Target, the bacterial ribonuclease E inhibitor RraB: MTQTLNRLRKLQITDDEELKLEYFFYTNTQNKAAQLAAEMEKLHYTVKHGVSAGDKNLFIVTGWTTRMKMSDEIVRKWTNKMCETGYIFDCEFDGWETNPDQDDSE

Starting binder, a nanobody: EVQLVESGGGLVQAGGSLRLSCAASGSTSSLISSRWYRQAPGKQRELVASIGFDGNTNYVDSVKGRFTISRDNAENTLYLQMNSLKPEDTAVYYCWDRYLGPGRQPYWGQGTQVTVSS

Co-folded model of the target and the binder:
Amino acid sequence: MTQTLNRLRKLQITDDEELKLEYFFYTNTQNKAAQLAAEMEKLHYTVKHGVSAGDKNLFIVTGWTTRMKMSDEIVRKWTNKMCETGYIFDCEFDGWETNPDQDDSE
Amino acid sequence: EVQLVESGGGLVQAGGSLRLSCAASGSTSSLISSRWYRQAPGKQRELVASIGFDGNTNYVDSVKGRFTISRDNAENTLYLQMNSLKPEDTAVYYCWDRYLGPGRQPYWGQGTQVTVSS
């Protein structure tokens, strides 16, 4: 269970609730970031990418997934898939966050 | 060590305005995905507003049109402009950010009190 999932349990978010996850990757070139962003779009995730304002050599890929159940197994499998996808595109998966008060509009 | 420090809270009359600031110190990384939370006495902490890496903002319905979240990446500072304040906005306001870099975790500020008198 990730540190983020522990925080959700403390907020009474059970494993049967469905939330979008805010995912984060970083990499060292704009091209790698753009390639990963295209893969995230194929998953129907929202995505933005660009250089970090504080570090011109740090390129960020971040956005929101589609809704998924907050069970430990589903989130762990998704995390593993994100790590695998990151490896393929030479982008480091830096974890995820979520918001218990999500707006259903996209 | 990374610290988020809120300022700008205080006592204000209903209908008034305050601007909260949250400065990141001790960090070599910029603010990436930032949020303001608040916690009123006897209530759970709630999200107020968020601003993503791309600048996209979201607000809880009770503050839409009155509060504006913004971020100055060059100064590593997050802001919350609060207009048309109501007594129900009385709370401790916390900033939160998701730093990026190897092994980073989200960080919370210590909070700043906002009190809105009727």

The site centers on target strands, where acidic Glu22, Asp94 and Glu97 accompany hydrophobic Phe24, Ile60 and Trp64, and extends to the loop carrying Asn99. Numbering is sequential along each chain, and all mutations are in the binder. Every structure and binding outcome here is computed, not measured.

CDR3's Leu100 rests against target Phe24, Ile60 and Asp94. Is Leu100Ile predicted to hold the target more firmly?

Result: No, less firmly. The variant cannot be placed reliably, perhaps because isoleucine's branch near the backbone suits this loop poorly.

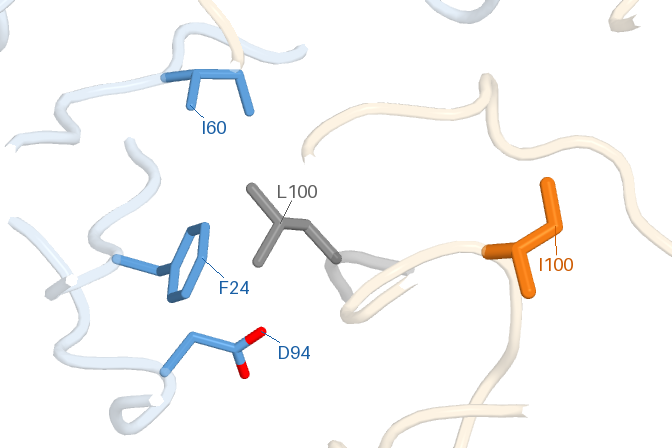
Leu100Ile laid onto the earlier pose by target Phe24, Ile60 and Asp94, with the old side chain gray, the new orange and the target blue. In every panel, a dashed line is a polar contact in that particular model; some don't hold up in repeat predictions, and the text doesn't count them.

CDR3's Gln105 only grazes target Gln3. Can Gln105Lys be expected to benefit binding?

Result: No, it is detrimental. The modelled pose becomes uncertain, which losing so faint a contact does not explain.

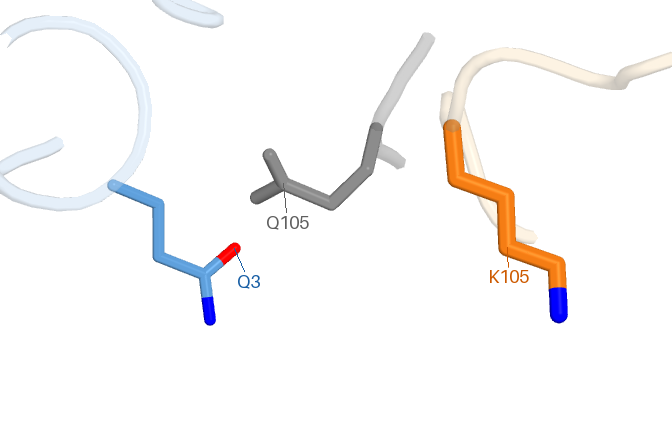
Gln105Lys beside target Gln3.

CDR2's Gly52 makes no lasting target contact. If built, would Gly52Asp be expected to beat the starting design?

Result: Most likely, yes, by a wide margin, and it is carried forward. Asp52 hydrogen-bonds to target Trp64 and the pose shifts, letting binder Arg35 and Ser50 hydrogen-bond to target Asn99. These polar links probably help fix the binder's orientation.

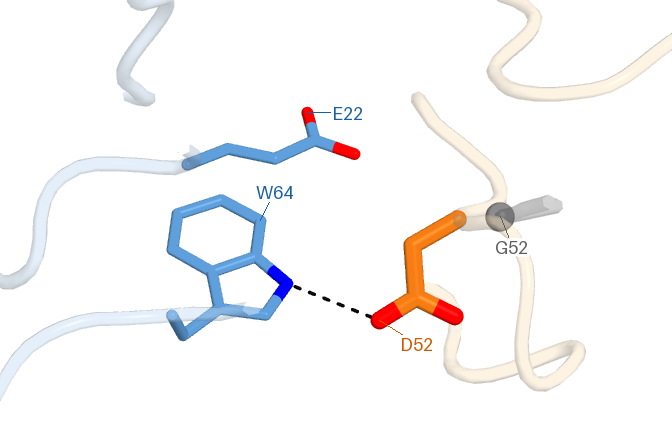
Gly52Asp with target Glu22 and Trp64.

Next door, Phe53 leans on target Thr62. Does Phe53Gly make a better predicted binder?

Result: No, a far worse one, with no dependable pose. Glycine presumably leaves the strand surface uncovered and loosens CDR2.

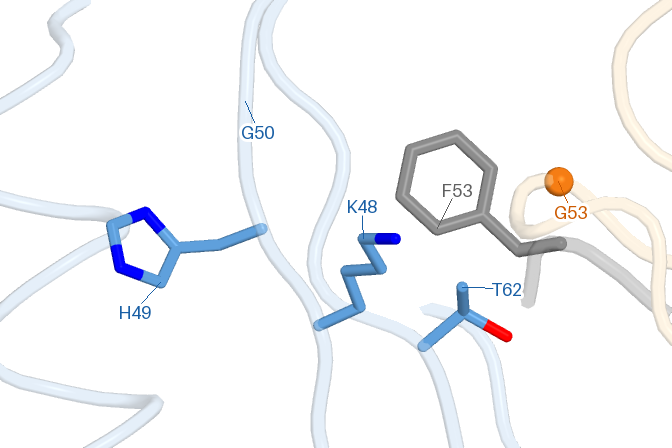
Phe53Gly with target Lys48, His49, Gly50 and Thr62.

Does Phe53Tyr, adding a hydroxyl to that same ring against target Thr62, give a firmer predicted hold?

Result: Yes, firmer, and it is kept. Tyr53 meets target Lys48 as well as Thr62, and a polar tip may suit the lysine's surroundings. In CDR3, Leu100 settles against target Phe24, Ile60 and Asp94, while Tyr99 lets go of Phe24 and Asp94.

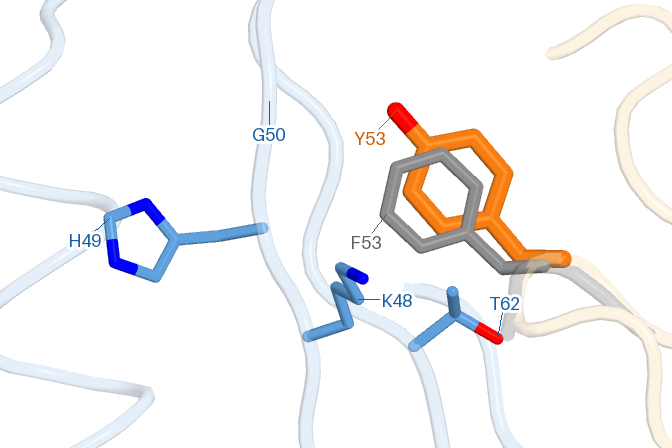
Phe53Tyr with target Lys48, His49, Gly50 and Thr62.

With Leu100 lying on target Phe24, Ile60 and Asp94, can Leu100Lys be considered beneficial for predicted binding?

Result: Yes, and it joins the best design so far. Lys100 has no consistent partner, but binder Tyr53 reaches target Ile60 and binder Ser30 meets target Ala53. Unlike isoleucine, tried in an earlier background, flexible lysine may turn comfortably toward solvent and let the other loops settle.

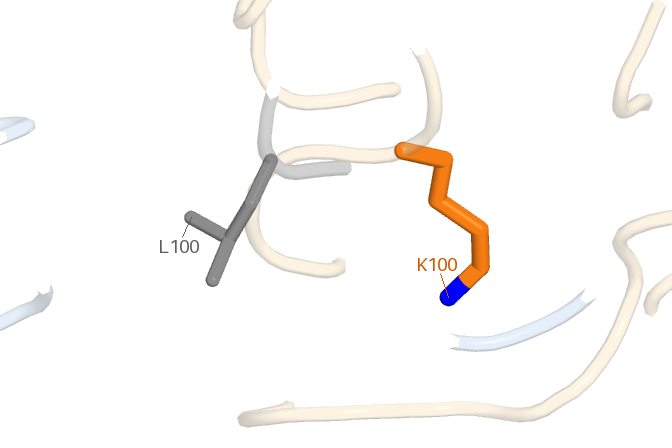
Leu100Lys, with no target residue close enough to draw.

Tyr53 now covers target Lys48, Ile60 and Thr62. Would Tyr53Phe be expected to outdo the best design so far?

Result: Probably not; it would fall short. Phenylalanine touches the same residues, so the contacts do not explain the drop, though both directions of this swap favor the hydroxyl.

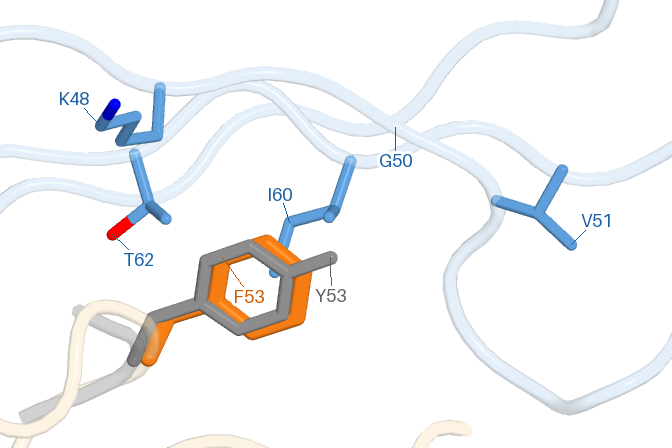
Tyr53Phe with target Lys48, Gly50, Val51, Ile60 and Thr62.

CDR1's Arg35 forms a salt bridge with target Glu97 and hydrogen-bonds to Asn99 and the Thr98 backbone. Does Arg35Tyr improve the binder in the model?

Result: No, it is much worse, and no trustworthy pose emerges. A neutral ring probably cannot replace arginine's charge and spread of hydrogen-bond donors.

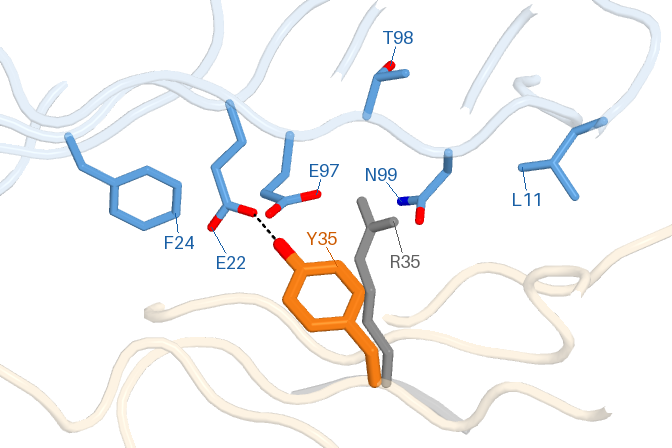
Arg35Tyr with target Leu11, Glu22, Phe24, Glu97, Thr98 and Asn99.

Asp52 touches and hydrogen-bonds to target Trp64, but lies near the like charge of Glu22. Is Asp52Gly predicted to tighten the hold?

Result: No, it loosens it. The Trp64 bond goes, as does binder Arg35's bond to target Asn99, although the Tyr53 backbone gains one to target Glu22. Aspartate's bonding apparently outweighs any repulsion.

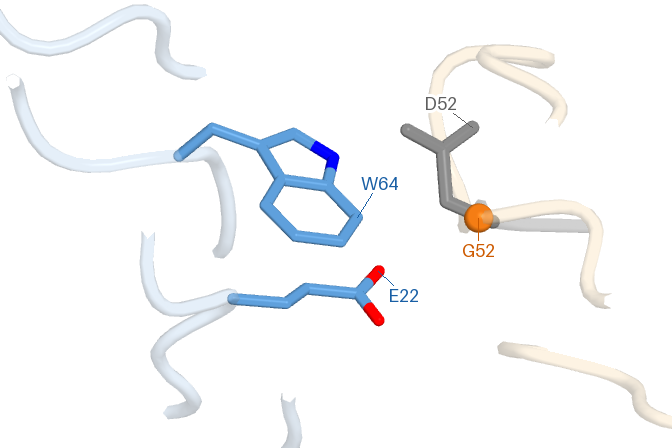
Asp52Gly with target Glu22 and Trp64.

Arg35 ties together target Glu97, Thr98 and Asn99. Can Arg35Ser be expected to help binding?

Result: No, it is strongly detrimental and leaves the pose unresolved. Serine is polar but short and, like tyrosine, uncharged, suggesting that this spot needs a long, positive side chain.

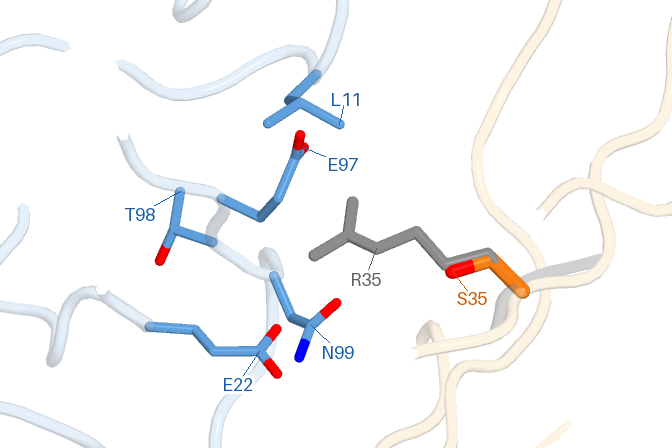
Arg35Ser laid onto the earlier pose by target Leu11, Glu22, Glu97, Thr98 and Asn99.

In the present design, Gln105 has no regular target partner. Would Gln105Lys be predicted to beat the best design so far?

Result: Probably not; they would be about even, so glutamine stays. Lys105 finds no partner either, while contacts elsewhere come and go. The earlier penalty for this mutation seems to depend on the background.

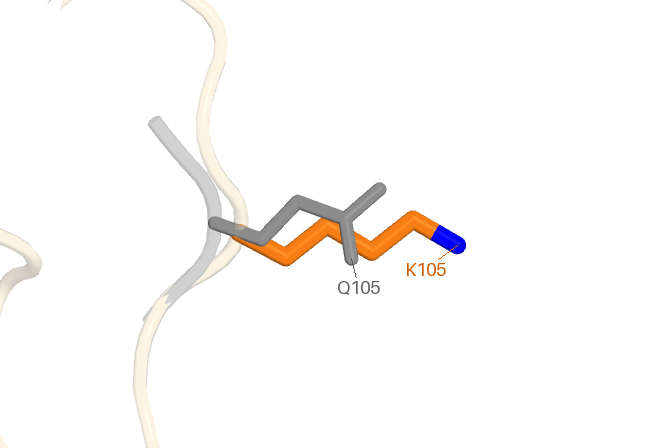
Gln105Lys, with no target residue close enough to draw.

Does Tyr53His, changing the ring that lies across target Lys48, Ile60 and Thr62, make a better predicted binder?

Result: No, a much worse one. His53 retains only Thr62, and a new salt bridge from binder Arg35 to target Glu22 does not make up the loss. The smaller, more polar ring probably covers this patch too poorly.

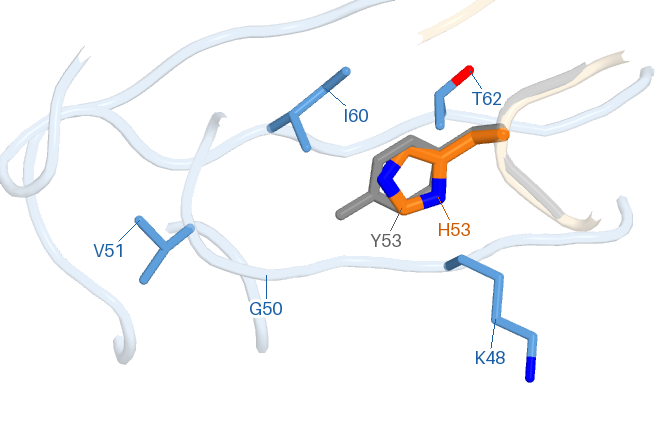
Tyr53His with target Lys48, Gly50, Val51, Ile60 and Thr62.

CDR2's Asp54 sits against target Lys48. Does Asp54Ser leave the modelled target more firmly bound?

Result: No, about as firmly, and it is not kept. Ser54 merely brushes Lys48, so this contact and its charge appear to contribute little.

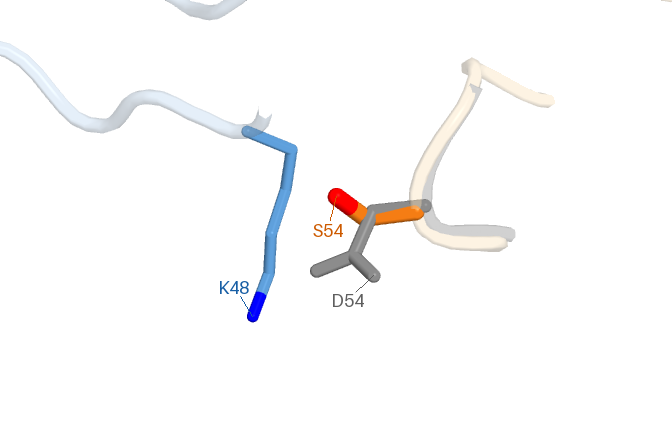
Asp54Ser beside target Lys48.

CDR2's Asn58 touches target Asn99. Can Asn58Gln be regarded as beneficial in the prediction?

Result: No, it is inconsequential, and asparagine stays. The longer Gln58 reaches target Trp64 and hydrogen-bonds to Asn99, while binder Leu47 loses target Leu11. The gains may simply offset the loss.

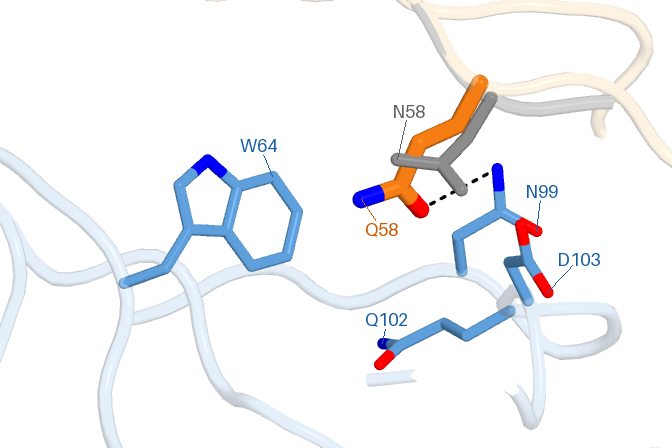
Asn58Gln with target Trp64, Asn99, Gln102 and Asp103.

CDR1's Ser27 makes no sustained target contact. Would Ser27Asn be expected to bind better?

Result: Probably not; the two are about level, and serine stays. Asn27 also stays clear of the target, which likely explains the tie.

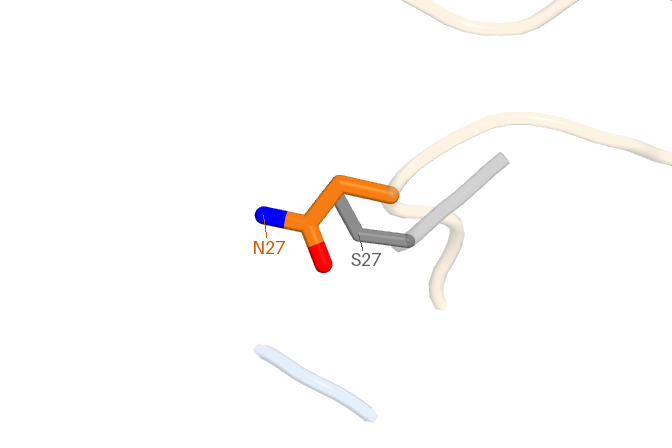
Ser27Asn, with no target residue close enough to draw.

CDR3's Arg98 lies on target Phe24, forms salt bridges with Asp94 and Glu97, and hydrogen-bonds to the Asp94 backbone, though target Arg7 is nearby. Does Arg98Ser improve predicted binding?

Result: No, it is far worse, with no convincing pose. Serine presumably lacks both the reach to cover Phe24 and the charge to pair with the acids.

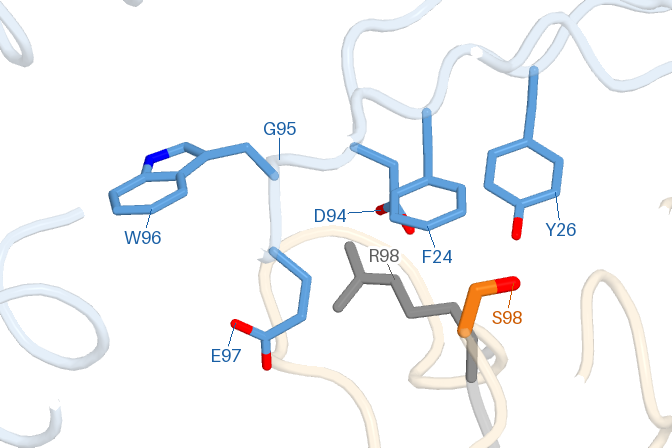
Arg98Ser with target Phe24, Tyr26, Asp94, Gly95, Trp96 and Glu97.

The best design overall carries Gly52Asp/Phe53Tyr/Leu100Lys. Its interface is modelled with confidence, and it is predicted to bind far better than the start.

Final sequence: EVQLVESGGGLVQAGGSLRLSCAASGSTSSLISSRWYRQAPGKQRELVASIDYDGNTNYVDSVKGRFTISRDNAENTLYLQMNSLKPEDTAVYYCWDRYKGPGRQPYWGQGTQVTVSS

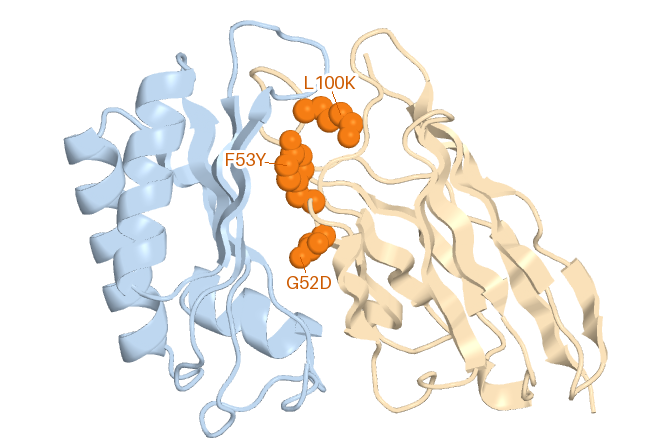
The final complex, with the target pale blue, the binder pale orange and the changed side chains as orange spheres.

Against RraB, the predictions favor two long, positive anchors: binder Arg35 at target Glu97 and the Asn99 loop, and binder Arg98 at target Phe24, Asp94 and Glu97. In CDR2 they favor aspartate at 52, accepting a hydrogen bond from target Trp64, and a large aromatic ring at 53, preferably tyrosine, over target Lys48, Ile60 and Thr62. At binder position 100 they prefer lysine to leucine, even without a direct contact.

Binder positions 27, 54, 58 and 105 tolerate the polar swaps tried in the final background, with no predicted gain. The models argue against replacing either arginine anchor with a neutral residue, returning 52 to glycine, shrinking the ring at 53, or putting isoleucine at 100.